This site asks a binder to solve two chemical problems at once. The target, a GntR family transcriptional regulator from Actinomycetes, presents a crowd of arginines, whose positive charges need acidic partners or flat aromatic surfaces to lie against. Beside them is a greasy patch of leucine, proline, alanine and tyrosine, which rewards burial and offers little to a charged side chain. The binder is an antibody Fv, a heavy-chain variable domain paired with a light-chain one. Its structures and the effects on binding are all computed: plausible estimates from a structure prediction model, presumably, and not laboratory measurements.

Target sequence: MLFRVDVAAAEPLADQIAAQVRGGIMRGELAAGERLPAARELADVLDVNLHTVLRAYARLRDEDLIELRRGRGAVVRGDADAARLRLAELAREFVREARRQGLGETEMLEIVREARP

Starting design, heavy chain and light chain: VH: EVQLVESGGGLVQPGGSLRLSCAASGFTSITGSTHWVRQAPGKGLEWVAEFDYDYYMEYYADSVKGRFTISADTSKNTAYLQMNSLRAEDTAVYYCARDKSTWTGGYRPSHFAYWGQGTLVTVSS VL: DIQMTQSPSSLSASVGDRVTITCRASQSIRNSVAWYQQKPGKAPKLLIYSASTLQSGVPSRFSGSRSGTDFTLTISSLQPEDFATYYCQQDGGDVITFGQGTKVEIK

Predicted complex (target, then binder):
Amino acid sequence: MLFRVDVAAAEPLADQIAAQVRGGIMRGELAAGERLPAARELADVLDVNLHTVLRAYARLRDEDLIELRRGRGAVVRGDADAARLRLAELAREFVREARRQGLGETEMLEIVREARP
Amino acid sequence: EVQLVESGGGLVQPGGSLRLSCAASGFTSITGSTHWVRQAPGKGLEWVAEFDYDYYMEYYADSVKGRFTISADTSKNTAYLQMNSLRAEDTAVYYCARDKSTWTGGYRPSHFAYWGQGTLVTVSS
Amino acid sequence: DIQMTQSPSSLSASVGDRVTITCRASQSIRNSVAWYQQKPGKAPKLLIYSASTLQSGVPSRFSGSRSGTDFTLTISSLQPEDFATYYCQQDGGDVITFGQGTKVEIK
């Protein structure tokens, strides 16, 4: 799996890294039990601050997508739910676009409610 | 040329605190982990704690969780073990050790190629 | 936690003897075993890692092997400087554990 960052993008670099890991899990490029790169190694490859990578990994751990294991590093959890992760990602995309359009939470919820068949 | 030197041992009463230091020299890069391993008088070896430089994570044996804190200052090539709420059973020679592990099939088992000389901690009233 | 049952607890042998020390892991740990030598008043010294790999600078009379969850340290021809206590160590799980040690005495 290859990682990239766009320093010109509005999205923080740590969020860009975390989003790529989520995408890799959804697409099956990162299997359960698979190890992410060492934080220093990834920071060197991406030319970003080490703390940026550590923040991305901490976020993924807090989302229960990875765990930090002694001797195994940052590993994809066996209970990561690709279908639920896909729904969460679609929701983030929706919120991002709705906010770009100036919609508040109430308006977003109405749009979701109206999307029922 | 690679050396680890522990310091900070001594006599302390139960419930007291000590801070151990492990000064490292001769390493060209900071990777892998620093560990603390202790040996009670006349007893075997017991792993205590690990600081993982690759992921900046701390790990502890159950016997010391909540009482001991491992940390590192990479700018000084020094690791620390803060020991609080000390008990008589914590009496031991404390060694710091560095692994020489490399990743094998997504796993990095620790094996301690480098050891300090040890520092004695005595917990006694 | 994974237990390492080391045997024997002590042995006496003559210079030139073949010495064998064993550790049994309580569950599968692949090759995640190291062996150490410790002399009185000194820090342990790494002999073998990854079950069978000889550490740099360690004499070739030391060797390690694995059969399932049984691990063996062998000294093919015991020397006077091999008087020491030997420990196995595992790192196949969440915590590191050591065997209880084997004291080797030279007759």

Residues are numbered sequentially along each chain as shown, not by an antibody numbering scheme. On the target, the arginines are Arg35, Arg40, Arg69, Arg70 and Arg72, with Gly71 and Gly73 among them. The greasy patch comprises Leu36, Pro37, Ala38, Ala39, Leu50, Leu54, Tyr57, Leu68 and Ala74. Each trial below changes the best design so far, called the template.

## Trial 1: heavy-chain p.Tyr55Leu, light-chain p.Ile96Tyr

Heavy-chain Tyr55, in CDR-H2, sits in the greasy patch. It packs against target Pro37, Ala38, Tyr57, Leu68, Gly73 and Ala74, and its side chain hydrogen-bonds to the backbone of Leu36 and Ala38. Light-chain Ile96, in CDR-L3, packs against target Arg70. The mutations put an aliphatic side chain at the first position and an aromatic one at the second.

The double mutant falls far behind the template in the prediction, so the starting design stays. The model finds no placement it trusts, and new contacts cannot be read. A likely factor is that leucine is greasy enough for the patch but has neither the ring nor the hydroxyl of tyrosine.

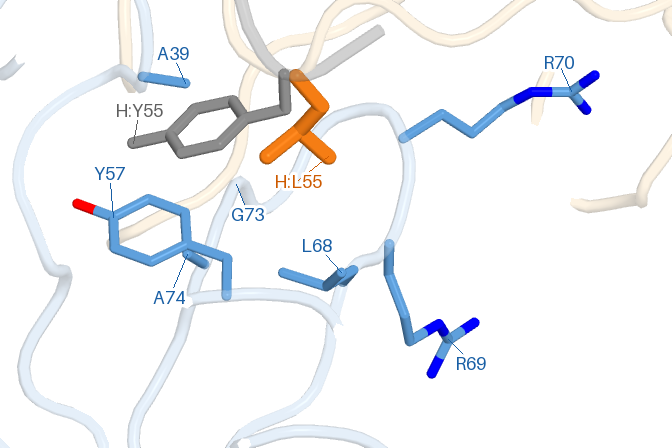
Heavy-chain p.Tyr55Leu, with the old side chain in gray, the new one in orange and target residues, including Tyr57, Leu68 and Ala74, in blue. Each close-up shows one of several predicted models, with close polar atoms joined by dashes; the discussion ignores those that don't recur across predictions.

## Trial 2: heavy-chain p.Asp54Lys, light-chain p.Asp91Ser

Heavy-chain Asp54, in CDR-H2, packs against target Ala38 and pairs backbone to backbone with target Ala39. Light-chain Asp91, in CDR-L3, forms a salt bridge with target Arg70. One mutation turns an acid into a base; the other turns an acid into a small neutral residue.

The pair is computed to be strongly unfavorable, and the template is unchanged. The variant's pose is too uncertain to show what replaces the old contacts. Charge is the plausible reason: both mutations remove negative charge from a binder that faces many arginines.

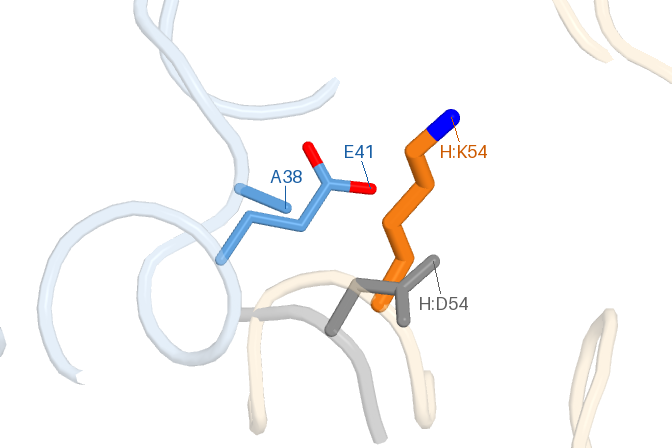
Heavy-chain p.Asp54Lys beside target Ala38 and Glu41.

## Trial 3: heavy-chain p.Lys100Ile, heavy-chain p.Thr102Lys

Both positions lie in CDR-H3, and neither Lys100 nor Thr102 has a steady contact with the target. Together the mutations remove a positive charge at one position and add one two residues along.

The double mutant outperforms the template in silico by a wide margin. Ile100 and Lys102 are both carried forward. Neither new side chain touches the target steadily either. The changes appear at their neighbors: heavy-chain Tyr55 now also packs against target Arg35, and heavy-chain Trp103 against target Gly73. These small gains do not explain so large a predicted improvement, and the trial cannot say which mutation matters.

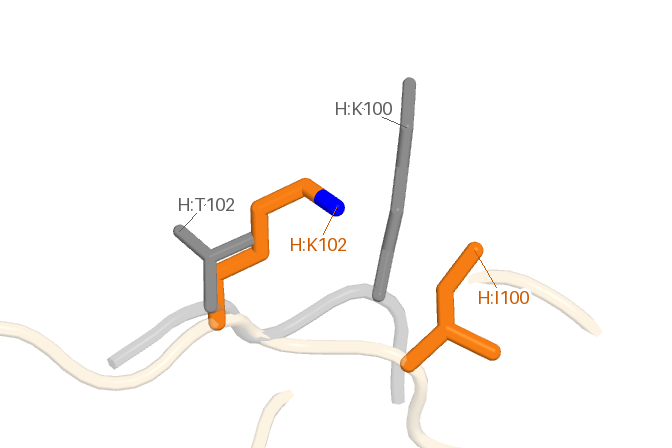
Heavy-chain p.Lys100Ile and p.Thr102Lys, with no target residue close enough to be drawn.

## Trial 4: heavy-chain p.Ile30Leu, heavy-chain p.Tyr55Leu

Heavy-chain Ile30, in CDR-H1, makes only marginal contact with target Arg40. Tyr55 does much more in this template: it hydrogen-bonds to target Arg35 and to the backbone of Leu36, and packs across Arg35, Pro37, Ala38, Tyr57, Leu68, Gly73 and Ala74. Leucine for isoleucine is a subtle swap; leucine for tyrosine is not.

The modelled interaction gets much weaker, and the template stands. No reliable pose emerges for the variant. The loss of tyrosine's hydroxyl and ring is the likelier cause, since Ile30 has so little contact to lose, though the two mutations are not separated.

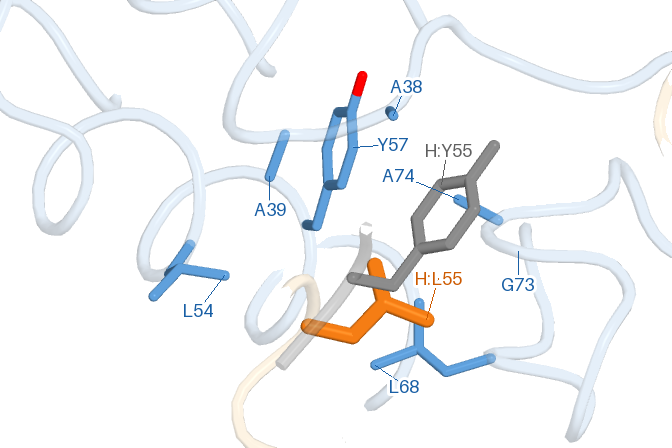
Heavy-chain p.Tyr55Leu near target Ala38, Leu54, Tyr57 and Leu68.

## Trial 5: heavy-chain p.Ser110Arg, light-chain p.Asp91Arg

Both positions are close to target Arg70. Heavy-chain Ser110, in CDR-H3, only grazes it, while light-chain Asp91 holds it in a salt bridge. Each mutation introduces an arginine.

The prediction is a large loss, and neither mutation is kept. The model gives no dependable arrangement for the new side chains. Repulsion between like charges is the probable reason, as two positive groups arrive where the target is already positive and an acid disappears.

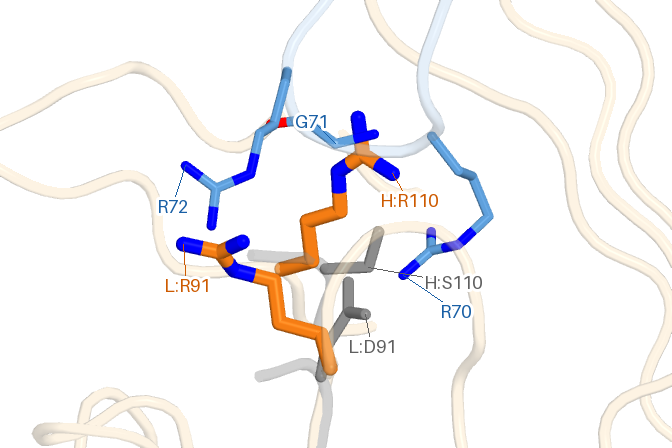
Light-chain p.Asp91Arg and heavy-chain p.Ser110Arg, laid onto the earlier design's pose near target Arg70, Gly71 and Arg72.

## Trial 6: heavy-chain p.Tyr59Gln, heavy-chain p.Arg108His

Heavy-chain Tyr59, in CDR-H2, packs against target Arg69 and Arg70. Heavy-chain Arg108, in CDR-H3, is held to target Gly71 by a backbone-to-backbone hydrogen bond, so its side chain has no listed role. The mutations replace an aromatic residue with a polar one, and a long basic residue with a smaller ring.

This variant comes out far behind in the prediction, leaving the template as it was. Its contacts cannot be read with confidence. Glutamine has no aromatic face to lay against the arginines, which may account for part of the loss; the share due to histidine is unknown.

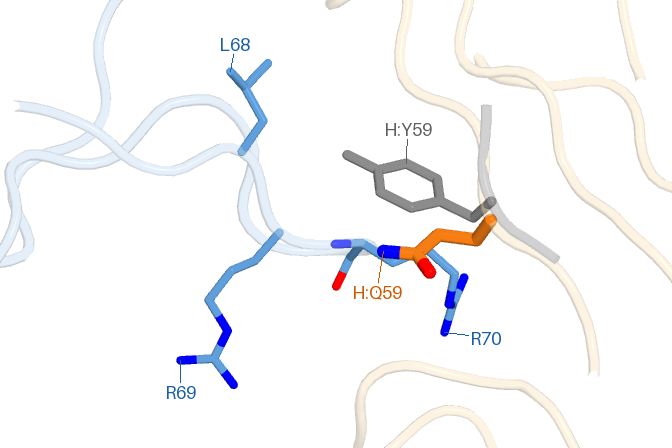
Heavy-chain p.Tyr59Gln, laid onto the earlier design's pose near target Leu68, Arg69 and Arg70.

## Trial 7: heavy-chain p.Tyr55Trp, heavy-chain p.Trp103Asn

Tyr55 has the same contacts as in Trial 4, with hydrogen bonds at target Arg35 and Leu36 and broad packing over the greasy patch. Trp103, in CDR-H3, packs against target Arg35, Gly71, Arg72 and Gly73. One mutation enlarges an aromatic side chain, while the other swaps the largest aromatic for a small polar residue.

In silico, the double mutant underperforms by a wide margin, and the template remains. No trustworthy pose is available. One plausible reason is that asparagine cannot supply the broad surface that tryptophan lays over the arginines and glycines, but the tryptophan at position 55 may be just as much to blame.

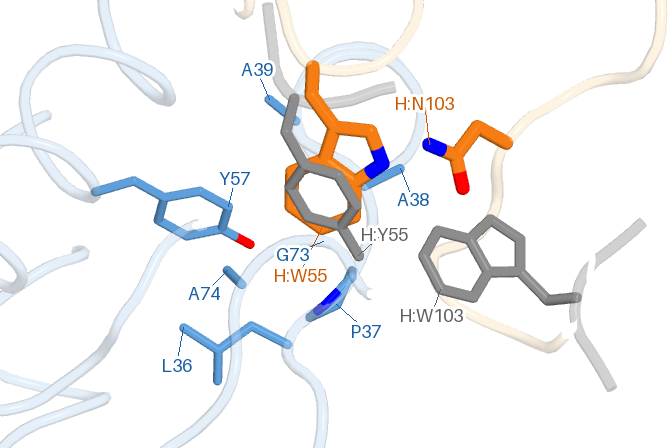
Heavy-chain p.Tyr55Trp and p.Trp103Asn, with target Leu36, Pro37, Ala38 and Tyr57 among the residues drawn.

## Trial 8: heavy-chain p.Tyr55Leu, light-chain p.Asp91Glu

Tyr55 still bridges target Arg35 and the greasy patch, and light-chain Asp91 still forms its salt bridge with target Arg70. Here the light-chain mutation keeps the negative charge and only lengthens the side chain, while the heavy-chain one removes a hydroxyl and a ring.

The combination is computed to be highly unfavorable, so nothing is carried forward. The modelled pose is again too unsure to reveal new contacts. Since glutamate preserves the charge, the loss of tyrosine is the more natural suspect, but the trial does not prove it.

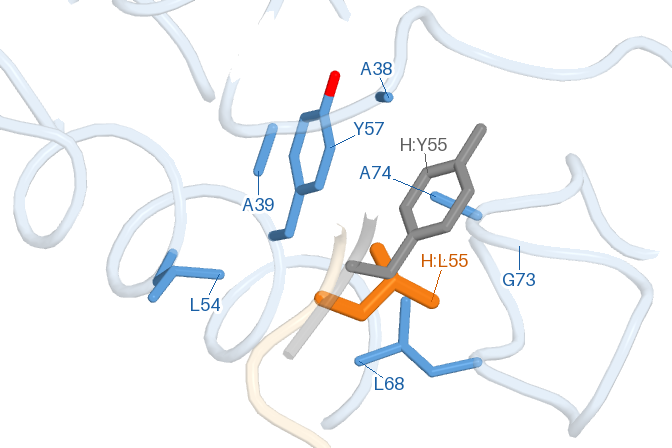
Heavy-chain p.Tyr55Leu near target Ala39, Leu54, Tyr57 and Gly73.

## Trial 9: heavy-chain p.Tyr107Phe, light-chain p.Asp94Met

Heavy-chain Tyr107, in CDR-H3, packs against target Arg72. Light-chain Asp94, in CDR-L3, forms a salt bridge with target Arg69, and its backbone hydrogen-bonds to Arg70. The first mutation removes only a hydroxyl; the second trades an acid for a greasy side chain.

A large predicted loss follows, and the template is kept. This time the pose is readable. Phe107 packs against target Gly71 as well as Arg72, and Met94 keeps the backbone bond to Arg70 but has no salt bridge with Arg69. Tyr55 gains a hydrogen bond to the backbone of Ala38 and loses its packing on Arg35. The missing acid opposite Arg69 is the likeliest reason.

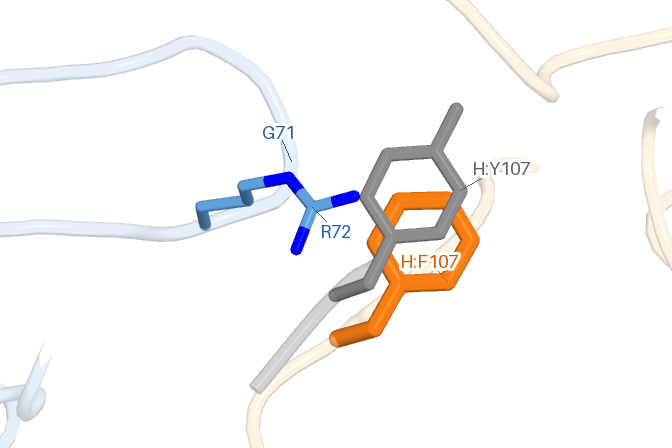
Heavy-chain p.Tyr107Phe beside target Gly71 and Arg72.

## Trial 10: heavy-chain p.Met57Ser, heavy-chain p.Tyr107Arg

Heavy-chain Met57, in CDR-H2, packs against target Leu68, and Tyr107 packs against target Arg72. The mutations shrink a greasy contact and place a positive charge next to a positive target residue.

The variant comes out clearly ahead in the prediction, and Ser57 and Arg107 join the template. Ser57 still packs against Leu68. Arg107 still packs against Arg72 despite the like charge, and Tyr55 loses its contact with Leu68. Nothing in these contacts explains the gain, and neither mutation can be given the credit.

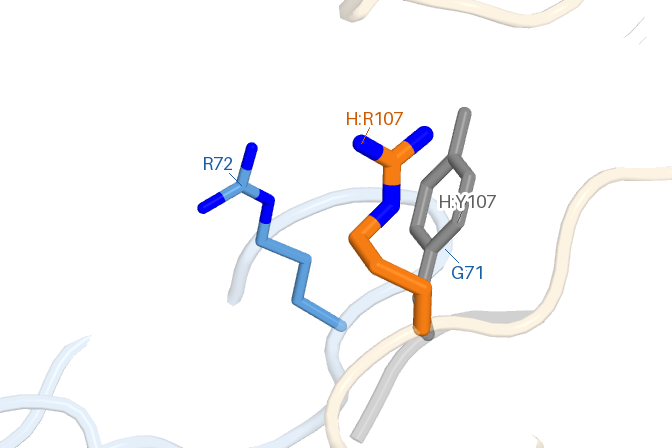
Heavy-chain p.Tyr107Arg beside target Gly71 and Arg72.

## Trial 11: heavy-chain p.Tyr55Trp, heavy-chain p.Ser57Arg

Tyr55 hydrogen-bonds to target Arg35 and to the backbone of Leu36, and packs against Arg35, Leu36, Pro37, Ala38, Tyr57, Gly73 and Ala74. Ser57 packs against target Leu68. Both mutations add bulk, and the second adds a positive charge.

The modelled interaction becomes far weaker, and the template is retained. The new side chains have no confident placement. Tryptophan lacks the hydroxyl with which tyrosine can hydrogen-bond, which may contribute, as may the charge set beside a leucine.

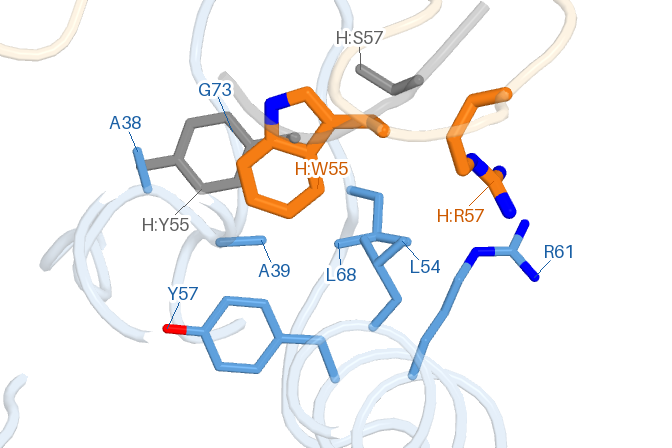
Heavy-chain p.Tyr55Trp and p.Ser57Arg, with target Tyr57, Arg61 and Leu68 among the residues drawn.

## Trial 12: heavy-chain p.Ser57Leu, heavy-chain p.Trp103Glu

Ser57 packs against target Leu68, and Trp103 covers target Arg35, Gly71, Arg72 and Gly73. The mutations offer leucine to a leucine and an acid to a cluster of arginines.

On paper both swaps look sensible, yet the prediction puts the pair far behind, and the template holds. Leu57 does pack against Leu68, and Glu103 does form a salt bridge with Arg35, but contact with Gly71, Arg72 and Gly73 is gone. Asp54 loses its contacts with Ala38 and Ala39, and Tyr55 its hydrogen bond to Arg35. Tyr55 gains packing on Ala39, and the backbone of heavy-chain Tyr53 a bond to Arg40. Probably one salt bridge does not make up for tryptophan's broad surface.

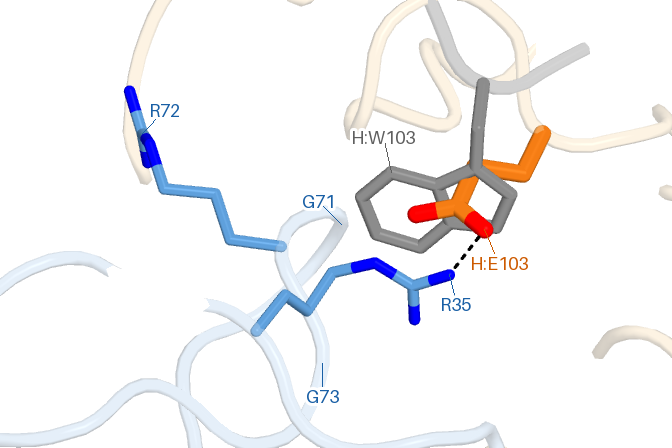
Heavy-chain p.Trp103Glu near target Arg35, Gly71, Arg72 and Gly73.

## Trial 13: heavy-chain p.Tyr56His, heavy-chain p.Tyr59Gln

Heavy-chain Tyr56, in CDR-H2, packs against target Leu50 and Leu54 and hydrogen-bonds to target Arg40. Tyr59 packs against target Arg69 and Arg70. Both tyrosines give way to smaller, more polar side chains.

The double mutant is computed to be much less favorable than the template, which stays in place. Its pose is not reliable enough to list contacts. Reduced aromatic and greasy surface at both positions is a reasonable explanation.

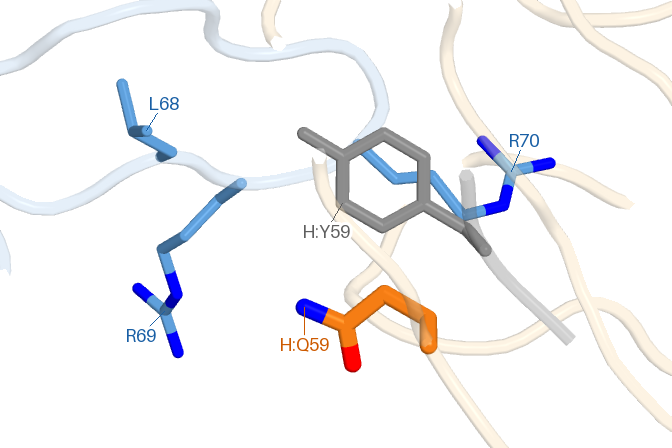
Heavy-chain p.Tyr59Gln near target Leu68, Arg69 and Arg70.

## Trial 14: heavy-chain p.Phe112Leu, light-chain p.Gly92Glu

Neither heavy-chain Phe112, in CDR-H3, nor light-chain Gly92, in CDR-L3, has a steady contact with the target. One mutation is a greasy-for-greasy swap; the other adds an acid.

There is a clear predicted gain, and Leu112 and Glu92 enter the template. Leu112 still has no steady contact, while Glu92 forms a salt bridge with target Arg72. Tyr59 now reaches Leu68, and Ser110 hydrogen-bonds to Arg70. On the debit side, Asp91 loses its salt bridge with Arg70, and Arg107 comes near that same positive residue. Opposite charges meeting at Arg72 plausibly help, though the share due to Leu112 is unknown.

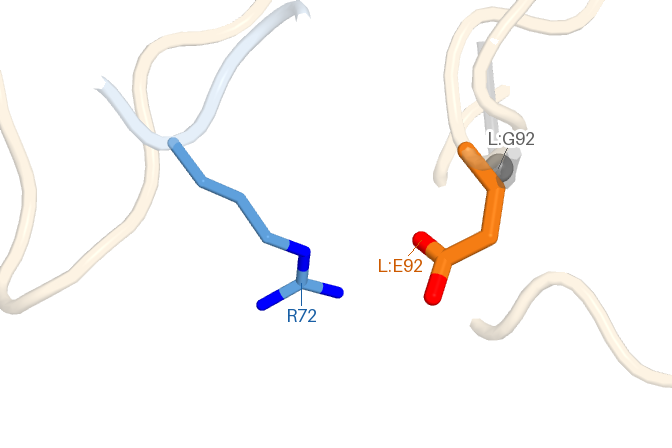
Light-chain p.Gly92Glu beside target Arg72.

## Trial 15: heavy-chain p.Glu50Asp, heavy-chain p.Arg108Thr

Heavy-chain Glu50, in CDR-H2, packs against target Arg70 and forms a salt bridge with it. Arg108 keeps its backbone-to-backbone bond with target Gly71. The first mutation shortens an acid; the second replaces a long basic residue with a small polar one.

The variant underperforms heavily in silico, and the template does not change. Asp50 retains both the packing and the salt bridge, and Asp91 regains its own salt bridge with Arg70 while losing its backbone bond there. Thr108 has only a faint contact with Gly71, and Tyr55 no longer packs against Arg35. The lost backbone bond at Gly71 may matter, but the contacts do not settle the cause.

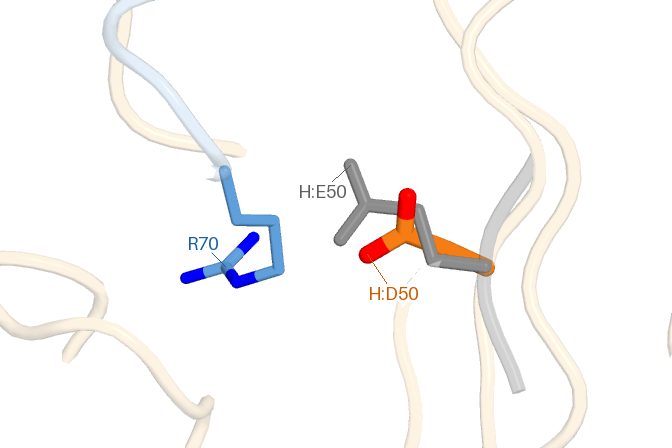
Heavy-chain p.Glu50Asp beside target Arg70.

## Trial 16: heavy-chain p.Tyr56Lys, light-chain p.Gly93Tyr

Tyr56 packs against target Leu50 and Leu54. Light-chain Gly93, in CDR-L3, uses its backbone to hydrogen-bond to target Arg70. The mutations bring a positive charge to a greasy contact and a large ring to a position that had no side chain.

The pair falls far behind in the prediction, and neither mutation is adopted. No confident pose shows where the new side chains go. A charged lysine is a poor match for two leucines, which is one likely reason; the bulk at position 93 may be another.

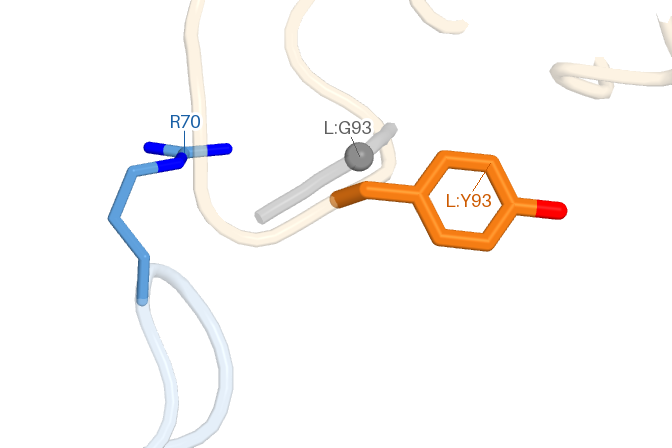
Light-chain p.Gly93Tyr, laid onto the earlier design's pose near target Arg70.

## The resulting design

The best design is the template left by Trial 14. It carries heavy-chain Ser57, Ile100, Lys102, Arg107 and Leu112, and light-chain Glu92. It is predicted to be far better than the starting design, with a confidently modelled interface.

Final design, heavy chain and light chain: VH: EVQLVESGGGLVQPGGSLRLSCAASGFTSITGSTHWVRQAPGKGLEWVAEFDYDYYSEYYADSVKGRFTISADTSKNTAYLQMNSLRAEDTAVYYCARDISKWTGGRRPSHLAYWGQGTLVTVSS VL: DIQMTQSPSSLSASVGDRVTITCRASQSIRNSVAWYQQKPGKAPKLLIYSASTLQSGVPSRFSGSRSGTDFTLTISSLQPEDFATYYCQQDEGDVITFGQGTKVEIK

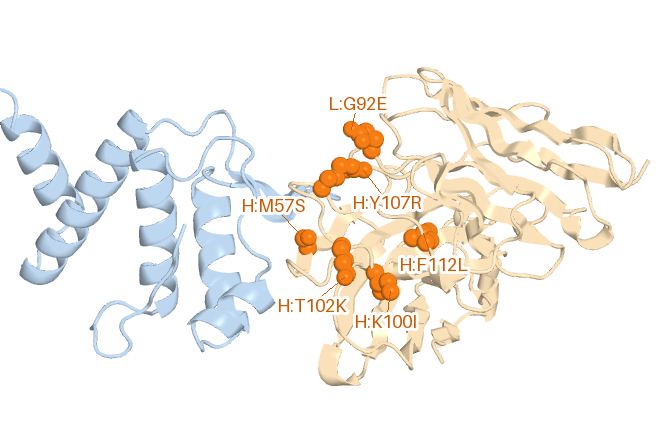
The whole final complex, with the target in pale blue, the binder in pale orange and the side chains that differ from the start as orange spheres.

## What this target wants from a binder

Every trial changes two positions, so these lessons are what the predictions favor, not proven effects of single residues.

The greasy patch favors tyrosine at heavy-chain position 55, where it can pack and hydrogen-bond together. Leucine and tryptophan both fall far behind there, each with more than one partner mutation. Tyrosine also looks preferable at position 56, against target Leu50 and Leu54, where histidine and lysine fare badly. Position 57 accepts a small serine beside Leu68; variants with arginine or leucine there do poorly, though each has a suspect partner.

The arginines favor flat aromatic surface and well-placed acids. Tyr59 and Trp103 supply the surface, and the polar or acidic replacements tried there all come with large predicted losses. Glu50, Glu92 and Asp94 supply charge to target Arg70, Arg72 and Arg69. Asp91 also appears worth keeping, even though its final contact is through its backbone: serine, arginine and glutamate all lose in combination. At heavy-chain position 108, the backbone bond to Gly71 seems worth protecting.

What to avoid, then, is trading these tyrosines or the tryptophan for smaller or more polar side chains, and replacing the light-chain acids with neutral or basic residues. Extra positive charge is a risk but not a strict ban, since Arg107 sits near target arginines in the best design. Finally, the gains that came with Ile100, Lys102 and Leu112, which have no steady target contact, are a reminder that the visible contacts do not explain everything.